User: The target is a VRR-NUC domain-containing protein from uncultured Megasphaera sp.

Target sequence: MESSIEKYFKAQCEKRGWLCLKIVSPSRRGVPDRLVIRSSARMAFVELKRPSGRLSGPQKAMIKRFKEFKVEVYVIWSKEEAHALIRRWEEEG

Starting antibody (chains H: and L:, each numbered sequentially): VH: EVQLQQSGPGLVKPSQTLSLTCAISGDSVSRGDNYWNWIRQSPSRGLEWLGRTLNIPPVSNDYAVSVKSRITINPDTSKNQFSLQLNSVTPEDTAVYYCARQRAGFINSGQYKALDVWGQGTMVTVSS VL: QAVVTQPASVSGSPGQSITISCTGTSSDIGDDYSVSWYQQHPGKAPKLIIYEDDERPSGISYRFSGSKSGNTASLTISGLQAEDEANYYCSSAGPGFSFGGGTKVTVL

The predicted pose of the binder on its target:
Amino acid sequence: MESSIEKYFKAQCEKRGWLCLKIVSPSRRGVPDRLVIRSSARMAFVELKRPSGRLSGPQKAMIKRFKEFKVEVYVIWSKEEAHALIRRWEEEG
Amino acid sequence: EVQLQQSGPGLVKPSQTLSLTCAISGDSVSRGDNYWNWIRQSPSRGLEWLGRTLNIPPVSNDYAVSVKSRITINPDTSKNQFSLQLNSVTPEDTAVYYCARQRAGFINSGQYKALDVWGQGTMVTVSS
Amino acid sequence: QAVVTQPASVSGSPGQSITISCTGTSSDIGDDYSVSWYQQHPGKAPKLIIYEDDERPSGISYRFSGSKSGNTASLTISGLQAEDEANYYCSSAGPGFSFGGGTKVTVL
């Protein structure tokens, strides 16, 4: 189910010409729902949660694995947090 | 390492405005990936969250209902700090005031949904 | 009104384990709300020791562990040491933060 936060985030990425890909991994649990590609070598996974949402055990484990590989993962619980991430990425160019 | 250094007067007369500042080193108030919080602690009320700011355009503030009519929290990007103003104080506002950082959805390298870095505290007495 | 409740005090002997409870309603704690724990020594600011119910920040001893079941979160301190004597606060992260009243831990 796509939340209003996820719809907002997706739209903001697309407005800027960034790919906001929905990720489905049938063989691996806990993979973040979105991969955002902004340009060459600028990629990050994003998990968007409702404000009361929690990371599951598999999600926590996968995020720790990604950190070991130095892969950026963001977890966003509000539209304001999504906006802050978008602004940060705009400033990185 | 991130450090928060508080400053401001320790004595305020009733009906006046309490004003405190929290200076940030090792991080930036303008990054937009942290909430910057104020909390106070008194013997009668324990720890009490007052509010926070998220420095994004436009600035997003959340205030506790108990103080919402009297509180203002402002980021200051030029000085890398944020402030607390609490209007019309009474002796009930006597407390140790703390500033604290909260990660705003960033979990790559930090503790989220928690107050992970605290200032040293400022004792504020409201007395005539 | 969001209220989280802790016992006023807990004591234990050096080397033993103690547990501090933090109880609220499903709208205060429960599955949807993150619980954090803070340690505060006299005259000092609170220090984060557990976040997201059971995660330890870097630099926090594995002697501290958190858990949550239903509407009750728990902090367990194993291998109790004199330096663990402090006040401990739970907090629930919702629209803002709600803090428990604190638990004074005494090492006998």

Reply: Every structure and outcome here is a computed prediction, with no laboratory measurement behind it.

User: What happens with H:aspartate 33 to glutamate, H:tyrosine 35 to alanine, H:isoleucine 107 to leucine and H:asparagine 108 to aspartate?

Reply: This variant is expected to reduce affinity. Neither it nor the starting design has a reliable placement on the target, so contacts cannot explain these CDR-H1 and CDR-H3 changes.

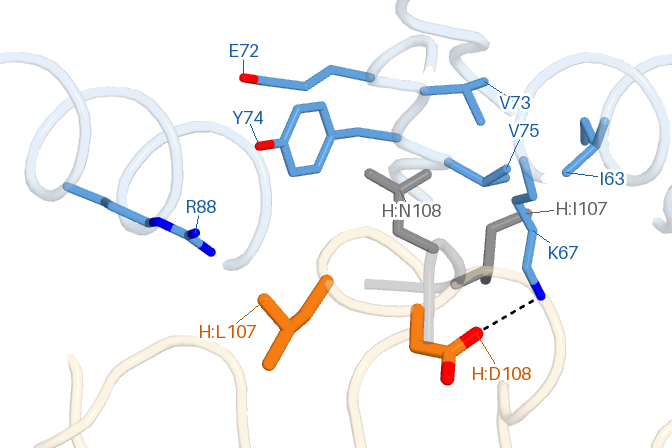
H:asparagine 108 to aspartate and H:isoleucine 107 to leucine near target Lys67, Val73 and Tyr74, with old side chains gray, new ones orange and target residues blue. The close-ups each come from a single predicted structure, whose polar contacts are dashed; the discussion ignores those that don't recur across predictions.

User: And H:arginine 31 to glutamine, H:glycine 105 to serine, H:asparagine 108 to tyrosine and L:glutamate 52 to phenylalanine?

Reply: They are expected to reduce affinity relative to the start. Two charges go and two aromatic rings arrive, but the binding position stays uncertain.

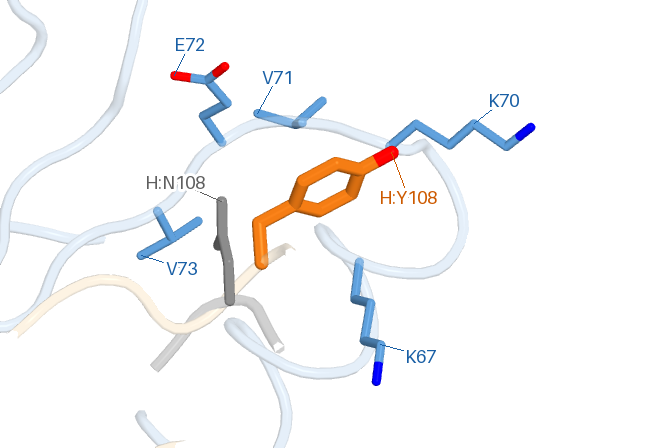
H:asparagine 108 to tyrosine near target Lys67, Glu72 and Val73.

User: What about H:proline 57 to glutamine, H:alanine 104 to lysine, H:tyrosine 112 to serine and L:serine 34 to tyrosine?

Reply: The set is expected to reduce affinity. It alters three loops without yielding a trustworthy complex, so the cause is unclear.

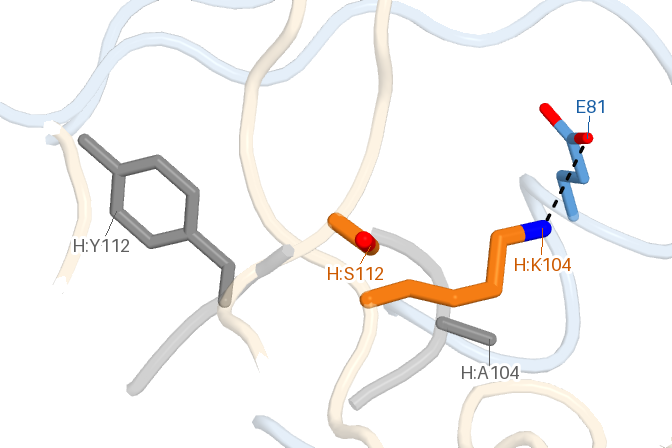
H:alanine 104 to lysine and H:tyrosine 112 to serine, with target Glu81 and the old binder overlaid on the new pose.

User: Next are H:tyrosine 35 to glutamate, H:isoleucine 56 to valine, H:serine 60 to leucine and H:glycine 105 to glutamate.

Reply: These are expected to reduce affinity too. The heavy loops become more acidic, with no dependable contacts to interpret.

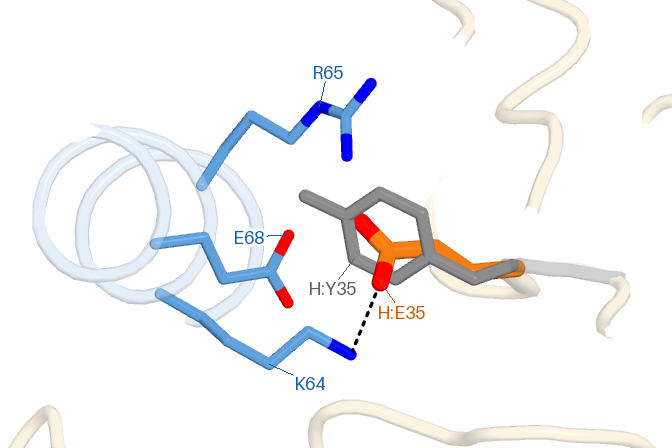
H:tyrosine 35 to glutamate near target Lys64, Arg65 and Glu68, with the old binder overlaid.

User: What does H:lysine 113 to threonine do alone?

Reply: It is expected to reduce affinity. CDR-H3 trades a long, positive side chain for a short, neutral one, though the placement is too uncertain to show why that matters.

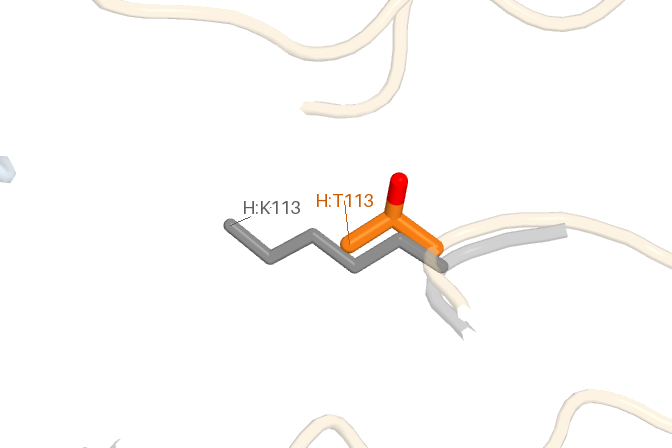
H:lysine 113 to threonine, with the old binder overlaid and no target residue nearby.

User: How about H:glycine 32 to tyrosine, H:leucine 54 to tyrosine, H:glycine 105 to methionine and L:glutamate 52 to glutamine?

Reply: Together they are expected to reduce affinity. The added bulk brings no settled binding mode.

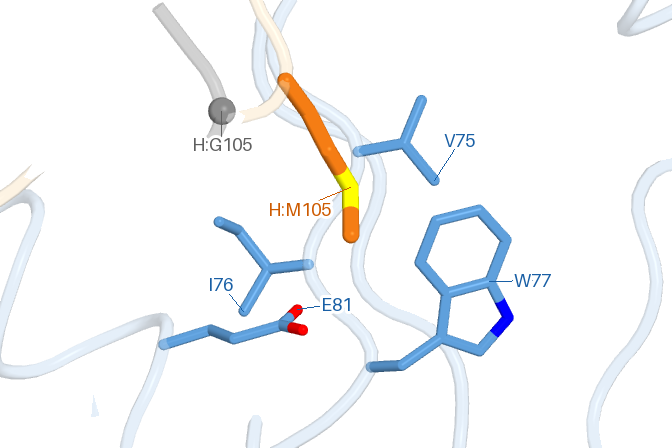
H:glycine 105 to methionine near target Val75, Trp77 and Glu81, with the old binder overlaid.

User: And H:alanine 104 to serine, H:glycine 105 to lysine, H:phenylalanine 106 to leucine and L:aspartate 54 to alanine?

Reply: This combination is expected to reduce affinity, again without interpretable contacts. Every variant replacing H:Gly105 has fared worse, but always alongside other mutations.

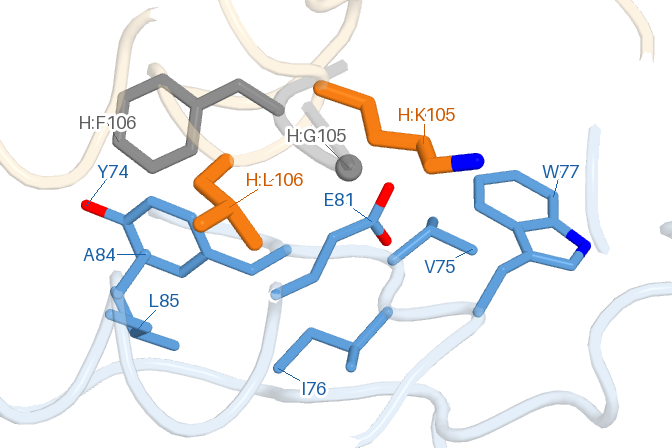
H:phenylalanine 106 to leucine and H:glycine 105 to lysine near target Tyr74, Val75 and Glu81.

User: What about H:lysine 113 to arginine?

Reply: It is expected to enhance affinity, making this the best design so far. A credible complex now appears, with H:Arg113 hydrogen bonding to the backbone of target Pro51 and Gly53 and lying against Trp77. Lysine is also positive, so the gain probably comes from arginine's flat guanidinium group, which can donate several hydrogen bonds while resting on a ring. Neither lysine nor threonine offers that combination.

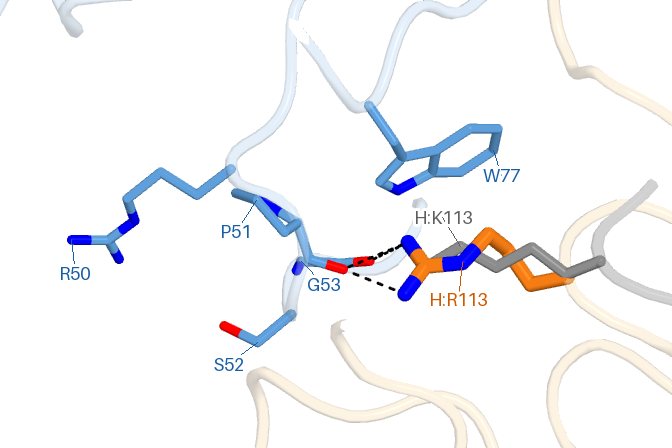
H:lysine 113 to arginine beside target Pro51, Gly53 and Trp77.

User: On that design, what does L:glutamate 52 to tyrosine do?

Reply: It is expected to reduce affinity sharply. The backbone of L:Glu52, in CDR-L2, hydrogen bonds to target Lys60, whereas with tyrosine the placement becomes uncertain again. A bulky, neutral ring may suit this positive patch poorly.

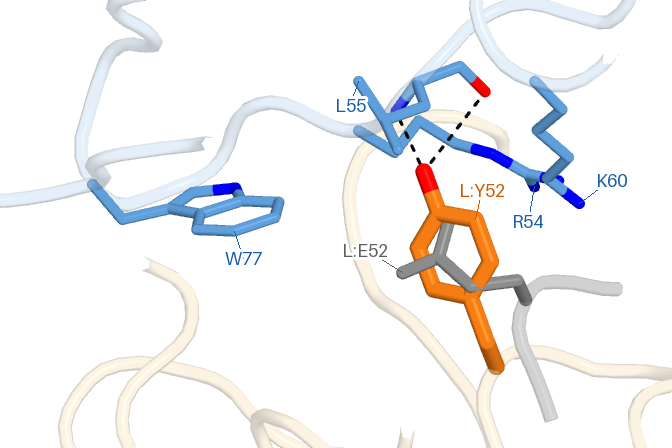
L:glutamate 52 to tyrosine near target Arg54, Lys60 and Trp77.

User: Next are H:alanine 104 to leucine, H:glycine 110 to aspartate, L:isoleucine 29 to valine and L:glutamate 55 to aspartate.

Reply: These are expected to enhance affinity greatly, and all four join H:Arg113 in the best design so far. Marginal contacts become definite: H:Asp110 forms a salt bridge with target Lys67, L:Asp55 forms one with Lys60, and H:Leu104 packs against Glu81. L:Val29 comes just within reach of Arg50 and Ser52.

Elsewhere, L:Pro95 settles on Pro51 and L:Asp32 replaces L:Asp31 in bonding to Arg54, while H:Ile56 leaves Glu80 and H:Phe106 loses its backbone bond with Val75. Pairing acids with the lysines of a target helix plausibly helps, but no mutation can be credited alone.

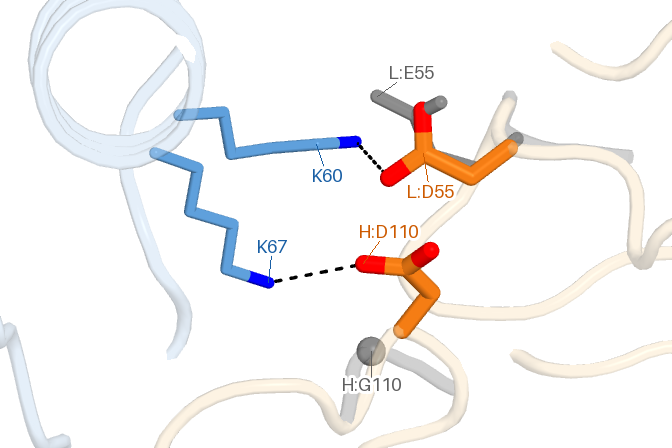
L:glutamate 55 to aspartate and H:glycine 110 to aspartate with target Lys60 and Lys67.

User: What about H:phenylalanine 106 to tyrosine, H:aspartate 110 to serine, L:alanine 93 to glycine and L:glycine 94 to valine?

Reply: They are expected to reduce affinity substantially. H:Phe106 nestles among target Tyr74, Ala84, Leu85 and Arg88, while tyrosine only skims the Val73 to Val75 strand, perhaps because its hydroxyl fits that largely nonpolar site badly. Neutral H:Ser110 gives up the Lys67 salt bridge, and both CDR-L3 positions lose their faint contacts. The H:Tyr35 bond to Glu81 and the L:Asp32 bridge to Arg50 also go, despite new light-chain packing on Ser52.

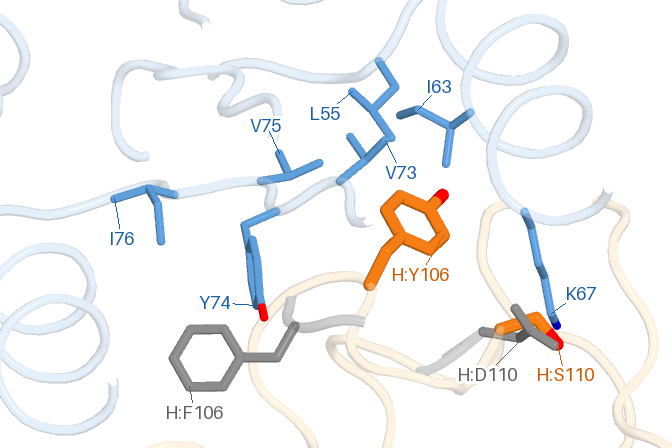
H:phenylalanine 106 to tyrosine and H:aspartate 110 to serine near target Lys67, Val73 and Tyr74.

User: And H:serine 60 to asparagine, H:serine 109 to arginine, L:aspartate 32 to tyrosine and L:alanine 93 to valine?

Reply: This variant is expected to reduce affinity markedly. In CDR-L1, L:Asp32 pairs with target Arg50, packs on Gly53 and bonds to the Arg54 backbone; uncharged tyrosine merely brushes that loop. This is a likely cause, though not isolated. H:Asn60 keeps the Glu80 contact, H:Arg109 and L:Val93 make no lasting contact, and L:Pro95 leaves Pro51.

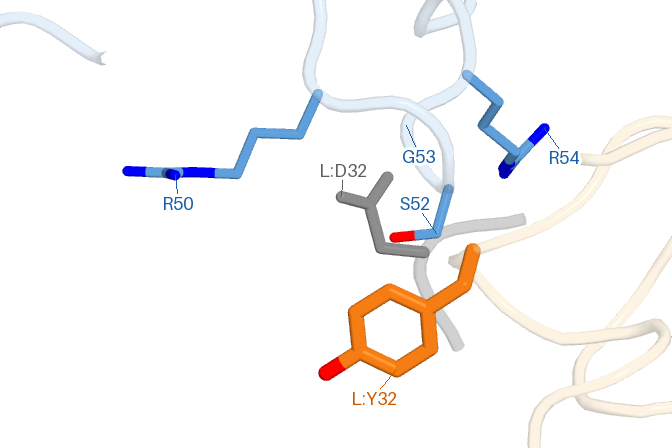
L:aspartate 32 to tyrosine beside target Arg50, Gly53 and Arg54.

User: What does H:glutamine 111 to isoleucine do?

Reply: It is expected to enhance affinity, and is carried into the best design so far. Neither side chain steadily touches the target, but nearby H:Ile107 gains packing on target Ile63 and Val75. The effect seems indirect, possibly through the branched side chain shaping CDR-H3.

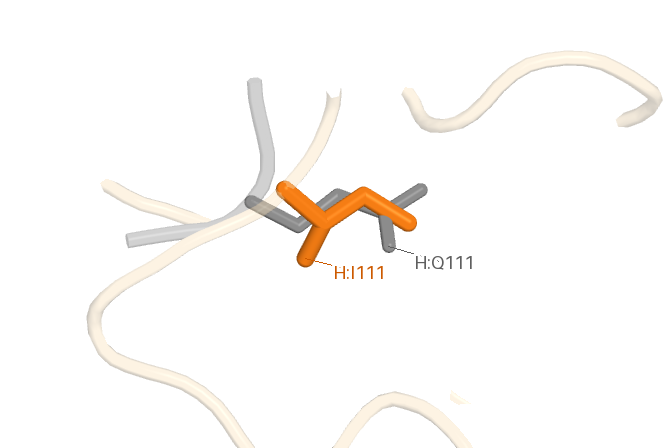
H:glutamine 111 to isoleucine, with no target residue nearby.

User: And L:serine 34 to proline?

Reply: That is expected to reduce affinity considerably. Serine only grazes target Ser52 and Arg54, and proline loses even that. L:Tyr33 gains packing on Ser52 and L:Asp53 a salt bridge with Arg54, but H:Tyr35 leaves Glu81 and H:Ser60 leaves Glu80. Proline's constrained backbone may reshape CDR-L1 and shift the whole antibody.

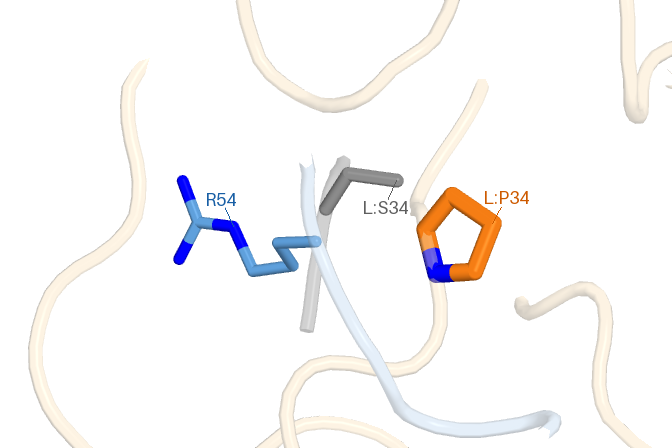
L:serine 34 to proline near target Arg54.

User: How about H:proline 57 to histidine, H:phenylalanine 106 to tyrosine, L:tyrosine 33 to serine and L:aspartate 55 to tyrosine?

Reply: These are expected to reduce affinity by a wide margin. H:Tyr106 keeps only target Tyr74 from phenylalanine's site, again suggesting an unwelcome hydroxyl. L:Tyr55 packs on Lys60 and bonds to its backbone, but forfeits aspartate's salt bridges with Lys60 and Lys64. H:His57 still touches Arg87 but loses the backbone bond to His83, while L:Ser33 stays peripheral. Several losses could share the blame.

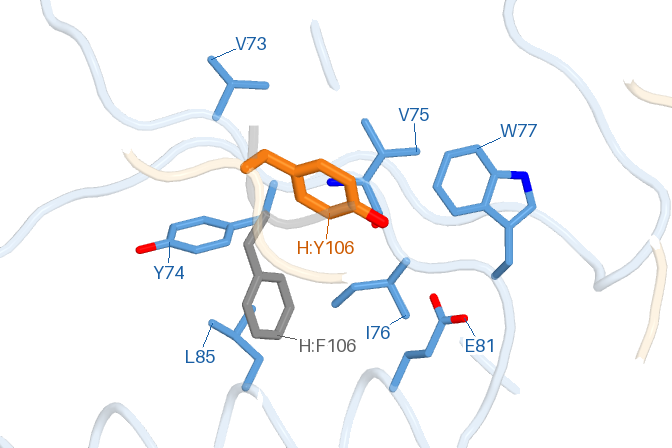
H:phenylalanine 106 to tyrosine near target Tyr74, Val75 and Leu85.

User: What about H:isoleucine 107 to alanine?

Reply: It is expected to leave affinity about unchanged, so isoleucine stays. H:Ile107 packs on target Ile63, Val73 and Val75 and pairs backbones with Val73, whereas alanine just grazes Arg88. H:Arg113 also loses its Gly53 bond. New hydrogen bonds from the H:Phe106 backbone to Arg88 and from H:Tyr112 to Lys67 may compensate. A well-packed residue need not be essential.

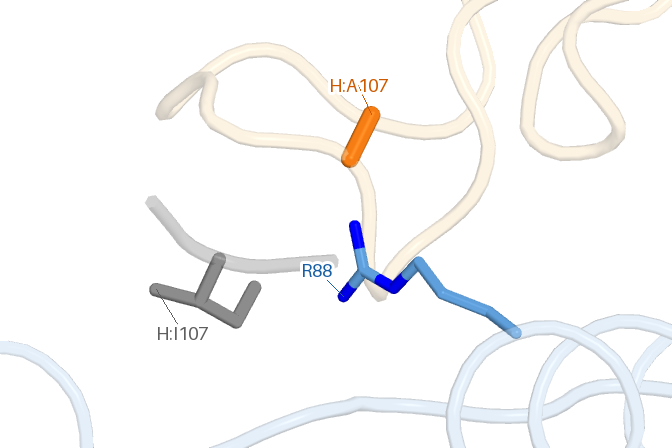
H:isoleucine 107 to alanine near target Arg88, with the old binder overlaid.

User: And L:proline 95 to aspartate?

Reply: This is expected to reduce affinity. The CDR-L3 proline rests against target Pro51, a nonpolar contact that charged aspartate hardly maintains, which may explain the drop. L:Asp53 gains a salt bridge with Arg54, while H:Ile107 loses its hold on Ile63 and Val73.

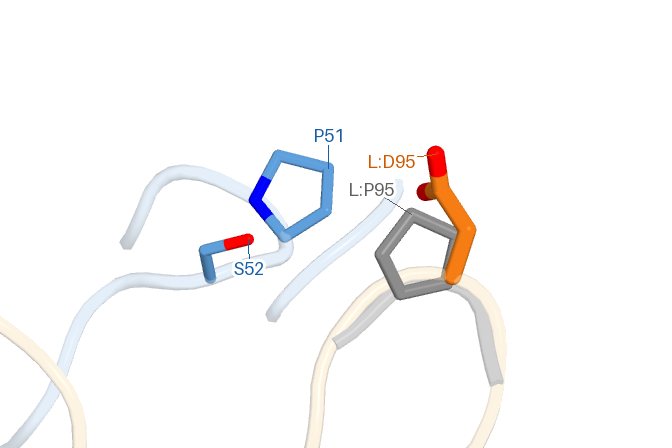
L:proline 95 to aspartate beside target Pro51 and Ser52.

User: What about H:tyrosine 35 to leucine, L:serine 34 to alanine, L:aspartate 53 to leucine and L:proline 95 to alanine?

Reply: They are expected to reduce affinity strongly. None of the new residues holds a contact. Leucine lacks the hydroxyl that lets H:Tyr35 bond to target Glu81, and L:Ala95 no longer reaches Pro51. Heavy-chain packing on Glu80, Ala84 and Arg87 is also lost, suggesting a broad loosening that cannot be assigned to one mutation.

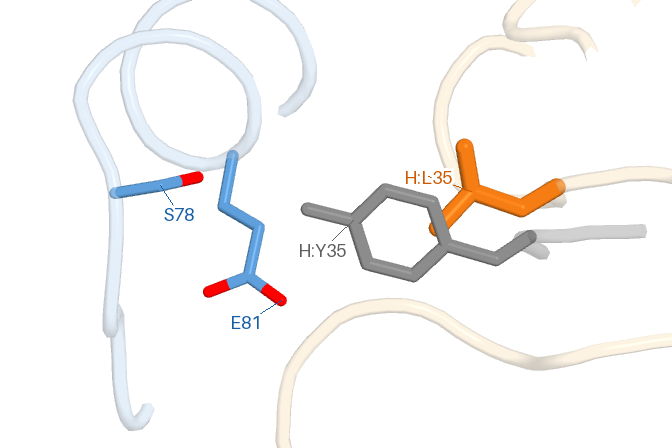
H:tyrosine 35 to leucine near target Ser78 and Glu81.

User: Which design is best overall?

Reply: The one carrying H:Leu104, H:Asp110, H:Ile111, H:Arg113, L:Val29 and L:Asp55. It has a confidently modelled interface and is expected to enhance affinity greatly over the start.

Final sequence: VH: EVQLQQSGPGLVKPSQTLSLTCAISGDSVSRGDNYWNWIRQSPSRGLEWLGRTLNIPPVSNDYAVSVKSRITINPDTSKNQFSLQLNSVTPEDTAVYYCARQRLGFINSDIYRALDVWGQGTMVTVSS VL: QAVVTQPASVSGSPGQSITISCTGTSSDVGDDYSVSWYQQHPGKAPKLIIYEDDDRPSGISYRFSGSKSGNTASLTISGLQAEDEANYYCSSAGPGFSFGGGTKVTVL

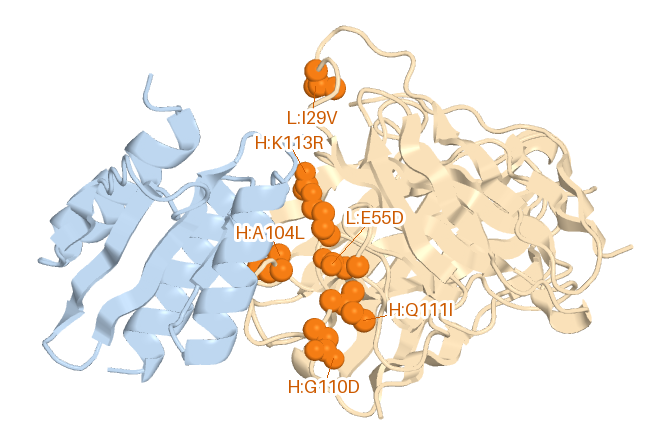
The final complex, with the target pale blue, the binder pale orange and side chains that differ from the start as orange spheres.

User: What does this target want from a binder?

Reply: The predictions favor arginine at H:113, bonding to the target's Pro51 and Gly53 backbone beside Trp77. They favor acids facing its positive residues: L:Asp32 at Arg50, L:Asp54 and L:Asp55 at Lys60, with the latter reaching Lys64, H:Asp110 at Lys67 and H:Asp33 at Arg88. Support for these comes from contacts and combined mutations.

Nonpolar surfaces appear to suit H:Phe106 between Tyr74 and Leu85, H:Tyr112 against Leu55 and Trp77, and L:Pro95 against Pro51. H:Tyr35 and H:Leu104 meet Glu81, CDR-H2 lies along the same helix, and H:Gly105 pairs backbones with Val75. Isoleucine at H:111 seems to help indirectly, while H:107 tolerates alanine.

The predictions argue against tyrosine at L:52, proline at L:34, aspartate at L:95 and threonine at H:113. Less certainly, they disfavor tyrosine at H:106 and removing the acids that form salt bridges.